Student: What surface does this minibinder cover on its target, a Zn-dependent protease?

Target sequence: MIRISREEFEEAVDDALDSLPEEVARTIAESNVAILIQEEPTPEQSGGSELLGLYEGIPLDQRSVFQGYAQPDRIFIFRGPLQRHASSREHLVEEIAVTVLHEIGHLFGISDARLHELGWG

Starting binder sequence: SKYGLSPEELREIKRRIRRRLEDVSRAIKEGDDHRERLRRLARAFMRIVRRFGISRNDLLNIIAEVARREGYPPPEILQILLVAYFIVRSAEQ

Backbone model:
Amino acid sequence: MIRISREEFEEAVDDALDSLPEEVARTIAESNVAILIQEEPTPEQSGGSELLGLYEGIPLDQRSVFQGYAQPDRIFIFRGPLQRHASSREHLVEEIAVTVLHEIGHLFGISDARLHELGWG
Amino acid sequence: SKYGLSPEELREIKRRIRRRLEDVSRAIKEGDDHRERLRRLARAFMRIVRRFGISRNDLLNIIAEVARREGYPPPEILQILLVAYFIVRSAEQ
């Protein structure tokens, strides 16, 4: 298990977001998506298994003007599971980045089945 | 000039990117032979980076410019950029 402080974990998430292409980063900043660091998934979130991240919401390519009452999207990044998953500090930082980018893939309408087939989670 | 490139260099990069945009779009939408498509895209994009000496961010900005000119809708351009980002990031390891 690799442990870093919550602040260091938050910095790694911020770094992953800052590395995104400018147009992608701008869209995230302008969207009503919350990116939340949570220590452990709830049983309802994970179904009892180890979960590194979670996207809840309606992907941007599936929204229409008639969905103005949709709840805000949320991306969860799970600190406990990620720290248990990693084999080194460098591996942890990379896994945080991959997890963040995977969940952003869902926000942008890349299906879970597609992401799974690509090996992105 | 832009990105530190001559106009001729920029035109050639855009031509190469335009040839690959359909492959990126298919990588998002289609399931079969997907890993082979990703490997071909990685090689093509990394050849551009190496030959013309541009950064990852410059490549991605040029991809966005080409996709807009080719008439891709804004949501699809974002998907193309994210997938291209993953491809190049993975290839740089």

Tutor: A mostly helical one. The target's Pro21, Val24, Leu101, Ile104, Phe108 and Trp120 offer nonpolar surface, while its Glu23, Glu94 and Arg114 supply charges. All structures and binding effects here are computational predictions, with no experimental measurements behind them. Each variant is compared with the parent sequence, meaning the best design so far.

Student: What would you expect from Ala27Leu/Arg68Tyr in the binder?

Tutor: Expect weaker binding, likely. In the parent sequence, the Ala27 backbone in helix 1 hydrogen-bonds to target Arg114, and Arg68 in helix 3 forms a salt bridge with target Glu23. Tyrosine lacks that positive charge, but the variant has no reliable modelled placement, and the two changes cannot be judged separately.

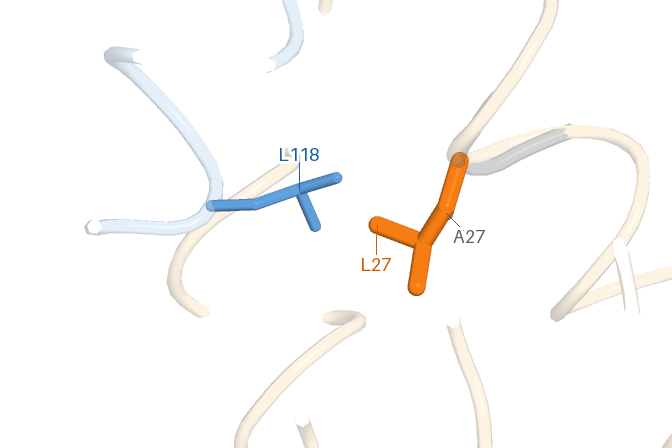
Binder Ala27Leu beside target Leu118, with the old side chain gray, the new one orange and the target blue. Each close-up shows one of several predicted models, with close polar atoms joined by dashes; the discussion ignores those that don't recur across predictions.

Student: Is Leu60Arg neutral as far as binding goes?

Tutor: No, it's predicted to be detrimental. The binder's Leu60, in helix 3, rests against target Pro21. Where the arginine would sit is uncertain, but a charged group is plausibly a poor partner for proline's nonpolar ring.

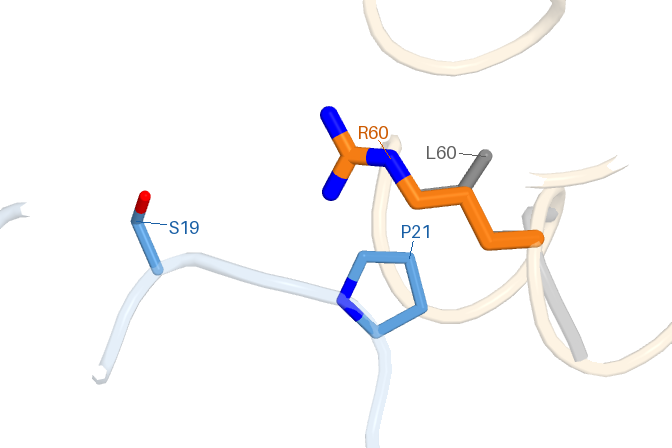
Binder Leu60Arg with target Ser19 and Pro21.

Student: Would Gln79Leu be expected to raise or lower binding?

Tutor: Lower it, by the prediction. Gln79, in the binder's helix 4, hydrogen-bonds to the backbone of target Phe108. Leucine's side chain cannot make that bond, which may explain the decline, although the new complex is too uncertain to inspect.

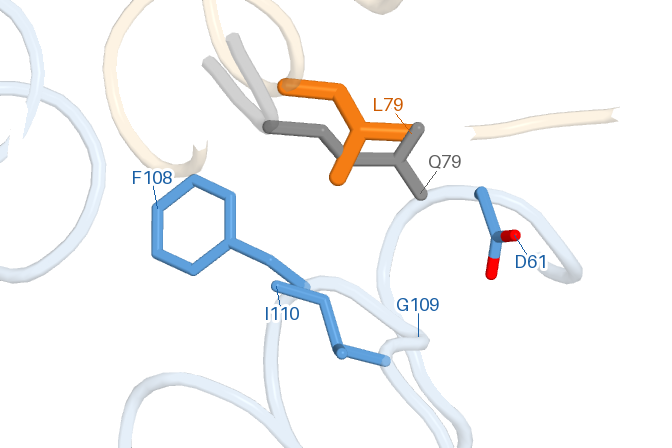
Binder Gln79Leu with target Asp61, Phe108, Gly109 and Ile110.

Student: What outcome would you anticipate for Ile28Trp/Arg68Tyr?

Tutor: A large decline in predicted binding, with no dependable docking arrangement. Binder Ile28, in helix 1, bonds to target Arg114 through its backbone. Bulky tryptophan might disturb that segment while tyrosine removes the charge pairing with target Glu23, but neither change is isolated here.

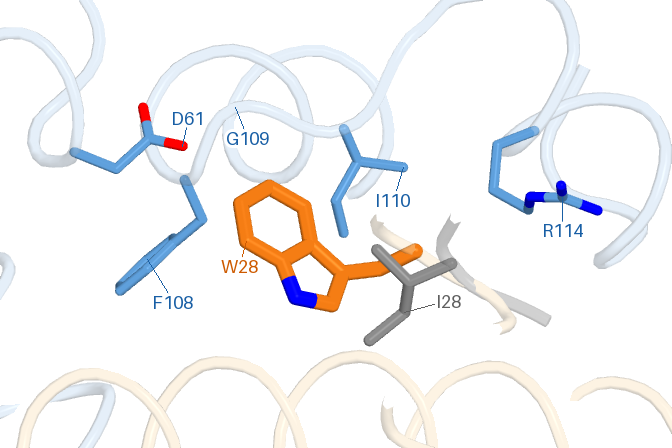
Binder Ile28Trp with target Asp61, Phe108, Ile110 and Arg114.

Student: Does Arg68Ala alone favour or disfavour binding?

Tutor: It disfavours binding in the model. Alanine cannot form the salt bridge to target Glu23. The variant's contacts are unresolved, but this single change suggests that the arginine contributes.

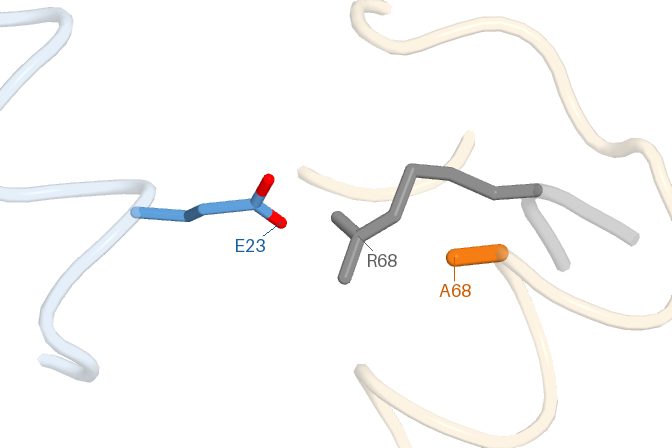
Binder Arg68Ala with target Glu23.

Student: What should I expect from Gly31Phe?

Tutor: Expect weaker binding, probably. Gly31 lies in a binder loop that just grazes target Arg114 and Glu117. The loop may need glycine's flexibility or lack room for a ring; there is no trustworthy structure of the variant to settle it. The starting design remains the parent sequence.

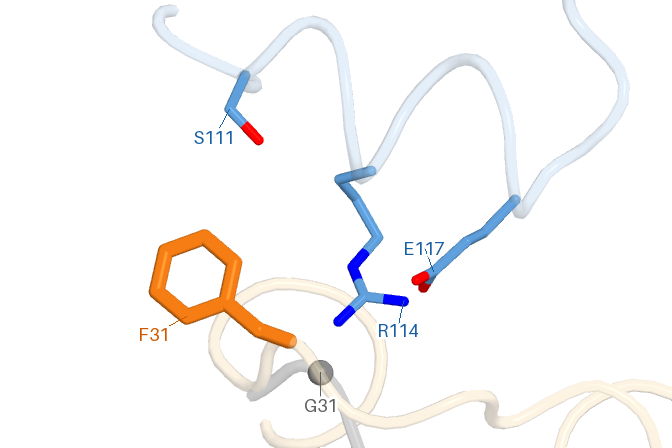
Binder Gly31Phe with target Ser111, Arg114 and Glu117.

Student: Is Leu82Ile a neutral change?

Tutor: Yes, it's predicted to be about neutral, so leucine stays. In the binder's helix 4, Leu82 lies against target Ile104 and Phe108. Isoleucine keeps Phe108 and meets target Val24 and Ile110 instead of Ile104, while binder Arg89 gains contact with target Leu101. One set of nonpolar contacts seems to substitute for another.

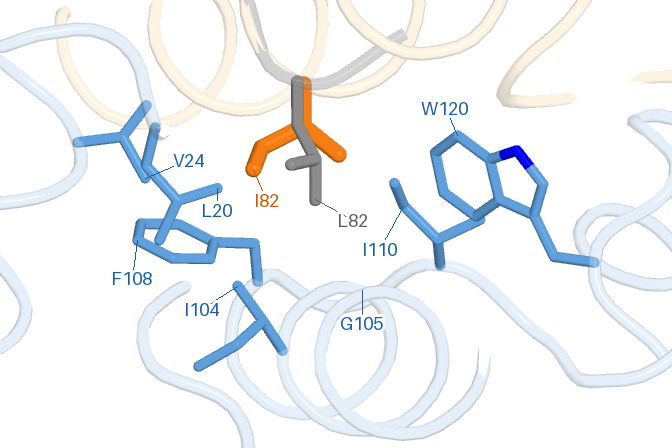
Binder Leu82Ile with target Val24, Ile104, Phe108 and Ile110.

Student: Relative to the parent sequence, would Leu60Tyr raise or lower binding?

Tutor: It's predicted to raise it greatly, and this variant becomes the parent sequence. Both side chains sit on target Pro21, so no new partner explains the gain. Aromatic faces often stack well against proline, and tyrosine may simply cover it better.

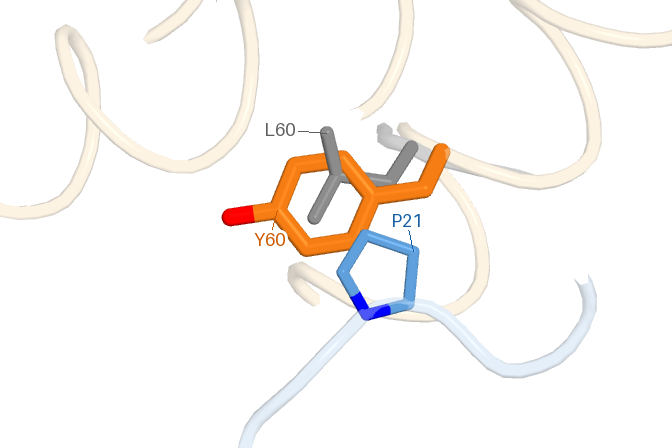
Binder Leu60Tyr with target Pro21.

Student: What would you anticipate with Pro75Ile?

Tutor: An improvement in predicted binding, and it is carried forward. Pro75, early in the binder's helix 4, only brushes target Asp61, whereas isoleucine settles against both Asp61 and Phe108. Binder Gln79 also gains contact with target Ile110, and binder Val83 with target Trp120, suggesting a more closely seated helix.

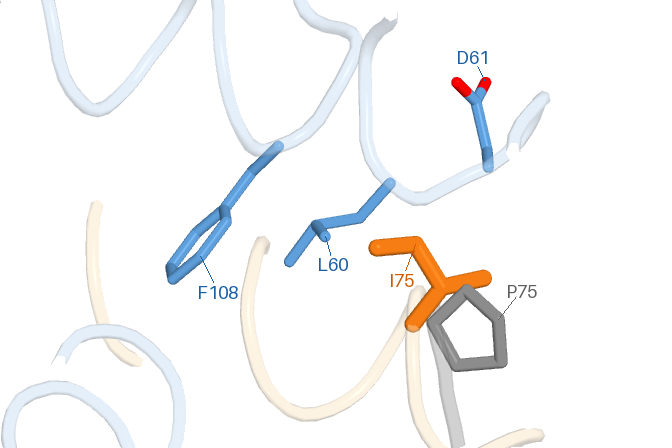
Binder Pro75Ile with target Leu60, Asp61 and Phe108.

Student: Comment on whether Ser90Lys favours or disfavours binding.

Tutor: It does neither in the predictions, and serine stays. At this position late in the binder's helix 4, neither side chain keeps a lasting contact with the target.

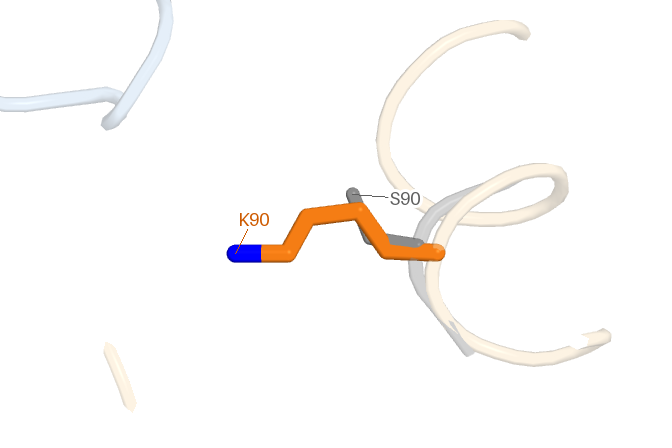
Binder Ser90Lys, with no target residue close enough to draw.

Student: What would you expect if Asp32Gly/Arg35Asp were applied?

Tutor: Expect stronger binding, probably; both changes join the parent sequence. Binder loop residue Asp32 only skims target Arg114, while Gly32 makes a backbone hydrogen bond to target Glu117. Position 35, in helix 2, has no persistent target contact either way. Glycine may let the loop adjust while removing an acid near Glu117, but the credit belongs to the pair.

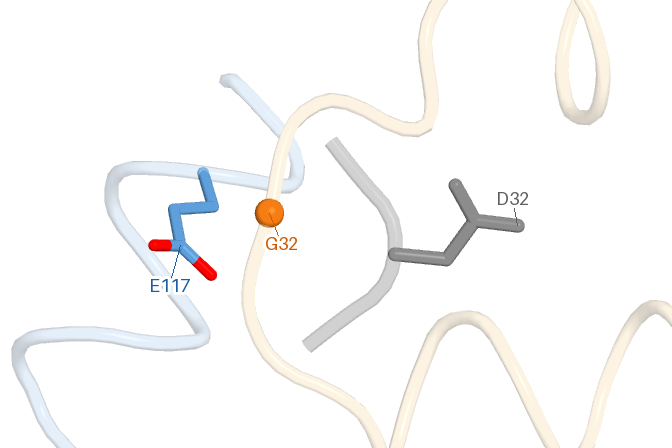
Binder Asp32Gly with target Glu117.

Student: Is Ile75Pro/Val83Tyr neutral for binding?

Tutor: No, it's computed to be detrimental. Proline gives up isoleucine's contacts with target Asp61 and Phe108, and binder position 83, also in helix 4, trades target Trp120 for Leu118. Binder Leu82 gains target Ile110, and binder Phe86 gains target Leu115 and Leu118. However, the backbone bonds from binder Ile28 and Glu30 to target Arg114 disappear, as does binder Gln79's contact with target Ile110. Restoring proline probably costs something; tyrosine's own effect is unknown.

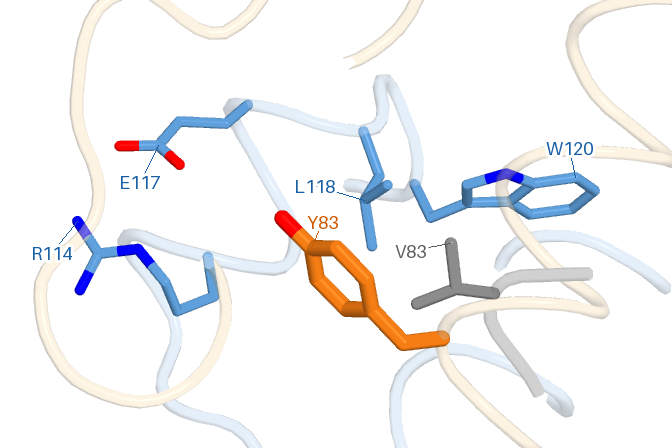
Binder Val83Tyr with target Arg114, Glu117, Leu118 and Trp120.

Student: Would Ala27Ile raise or lower binding?

Tutor: Neither; predicted binding is about unchanged, so alanine stays. Binder Ala27 now hardly reaches target Arg114 and Leu118. Isoleucine makes fuller contact with Leu118, but that apparently adds little.

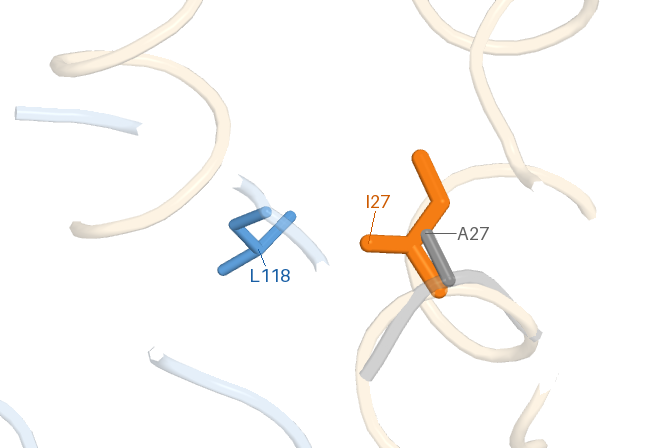
Binder Ala27Ile with target Leu118.

Student: What outcome would you anticipate for Ile75Pro/Arg89His?

Tutor: A steep decline in modelled binding. Proline loses target Phe108 and only grazes Asp61. In helix 4, binder Arg89 forms a salt bridge with target Glu94, whereas the shorter, mostly uncharged histidine leans on target Trp120. Binder Gly32 also loses its bond to target Glu117, and binder Leu82 its contact with Trp120. Both ends of helix 4 may be loosened, though each change's share is unclear.

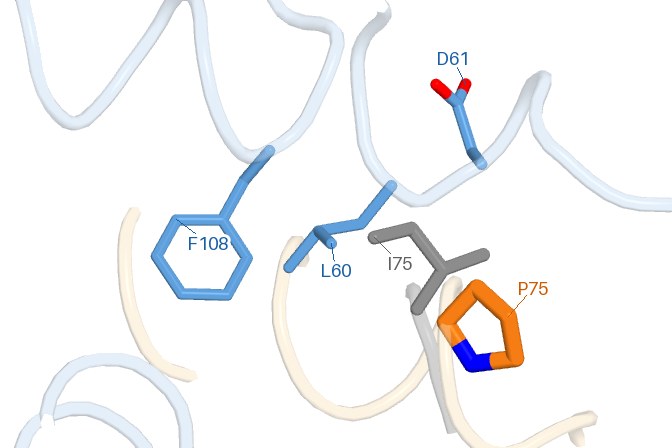
Binder Ile75Pro with target Leu60, Asp61 and Phe108.

Student: Does Leu81Tyr favour or disfavour binding?

Tutor: It strongly disfavours predicted binding. Leu81, in the binder's helix 4, fits against target Pro21, Glu23 and Val24. Tyrosine meets Leu20, Pro21 and Val24, and the binder shifts. Its Ala64, Arg68 and Leu78 gain packing against target Pro21, Glu23 and Ile104 respectively. But its Tyr60 leaves Pro21, and its Glu30 and Gly32 lose their backbone bonds to target Arg114 and Glu117. The ring seems too large to fit without displacing other contacts.

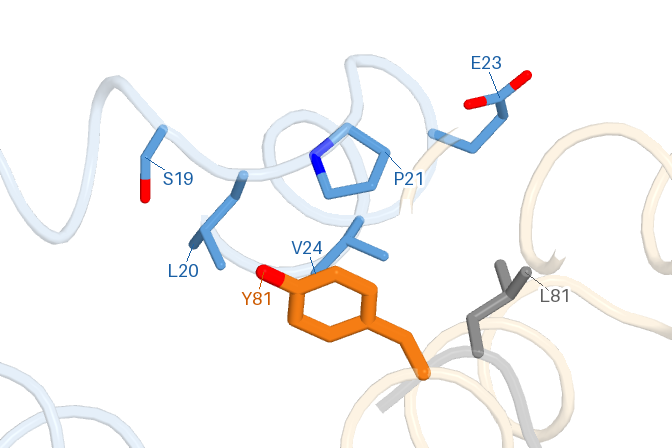
Binder Leu81Tyr with target Leu20, Pro21, Glu23 and Val24.

Student: What would you expect of Phe86Leu?

Tutor: Expect weaker binding, likely. Both residues reach from the binder's helix 4 to target Leu101 and Trp120, so the partners alone don't explain it. Phenylalanine's broader ring may fill that space better.

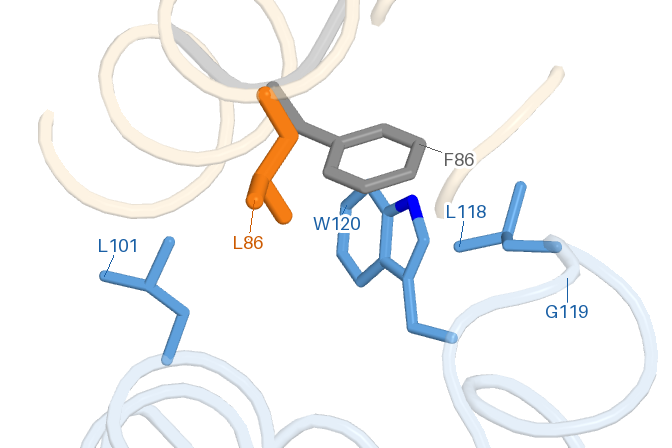
Binder Phe86Leu with target Leu101, Leu118, Gly119 and Trp120.

Student: Is Pro74Arg a neutral change?

Tutor: Yes, about neutral in the predictions, and it isn't kept. Pro74, early in the binder's helix 4, has no stable target partner. Arginine forms salt bridges with the target's Glu23 and Glu30 and a hydrogen bond to its Thr27. Such bonds may only just repay the cost of shedding water and fixing a flexible side chain.

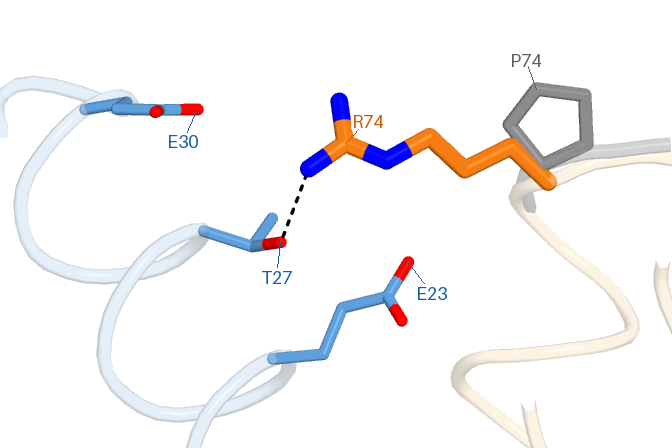
Binder Pro74Arg with target Glu23, Thr27 and Glu30.

Student: Would Asp35Arg/Leu38Ile be expected to raise or lower binding?

Tutor: Neither; computed binding is about the same, and the parent sequence stands. In the binder's helix 2, Asp35 has no lasting target contact and Leu38 only brushes target Leu118. Both new residues lie against target Glu117, with isoleucine also on Leu118. Binder Gly32 switches its backbone bond from Glu117 to target Arg114, which gains a bond from binder His34 but loses that from binder Ile28. Binder Asn61 loses its bond to target Glu22, and binder Asp33 nears the like-charged Glu117. Gains and losses plausibly cancel.

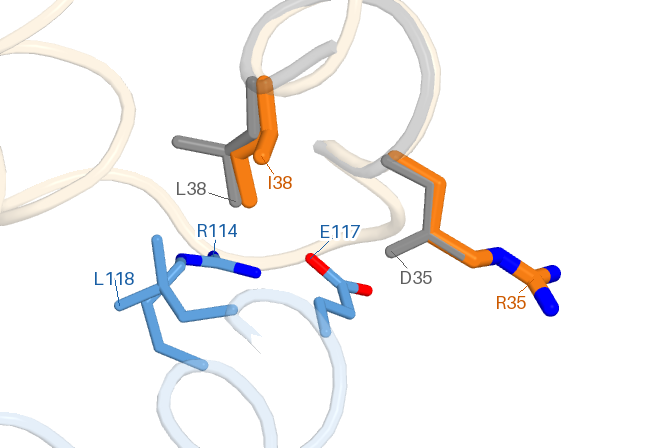
Binder Asp35Arg/Leu38Ile with target Arg114, Glu117 and Leu118, the old binder overlaid on the new pose.

Student: Which design ranks best overall?

Tutor: The one carrying Asp32Gly/Arg35Asp/Leu60Tyr/Pro75Ile. It is predicted to bind far better than the start, and its interface is modelled with confidence.

Its sequence: SKYGLSPEELREIKRRIRRRLEDVSRAIKEGGDHDERLRRLARAFMRIVRRFGISRNDLYNIIAEVARREGYPPIEILQILLVAYFIVRSAEQ

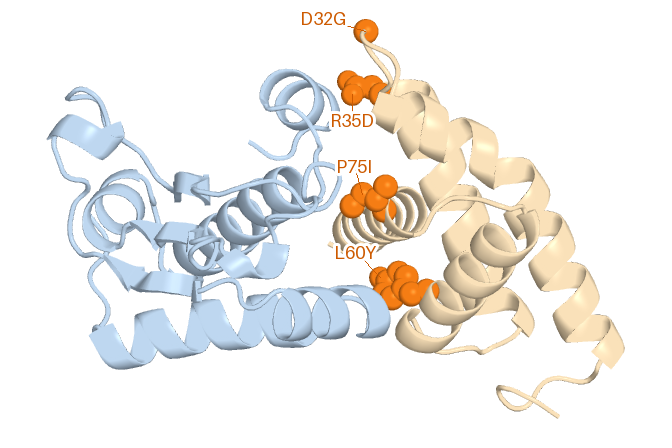
The whole final complex, with the target pale blue, the binder pale orange and the side chains that differ from the start as orange spheres.

Student: So what does this target want from a binder?

Tutor: The predictions favour a well-fitted nonpolar face on binder helix 4. Its Ile75, Leu78, Leu81, Leu82, Val83, Tyr85 and Phe86 cover the target from Pro21 and Val24 across Leu101 and Phe108 to Trp120. In the binder, isoleucine is preferred to proline at 75, leucine to tyrosine at 81 and phenylalanine to leucine at 86, while 82 accepts leucine or isoleucine. At binder position 60, tyrosine over target Pro21 is strongly favoured.

Around that core, the predictions favour keeping polar partners: binder Arg68 for target Glu23, binder Gln79 for the target's Phe108 backbone and, less certainly, binder Arg89 for target Glu94. The end of binder helix 1 and the following loop meet target Arg114 and Glu117 through backbone atoms, with Gly31 and the Gly32/Asp35 pair favoured. They argue against large rings at binder positions 31 and 81, arginine at 60 and nonpolar replacements at 68 or 79. Extra contacts at 27 or 74 bring no clear predicted gain.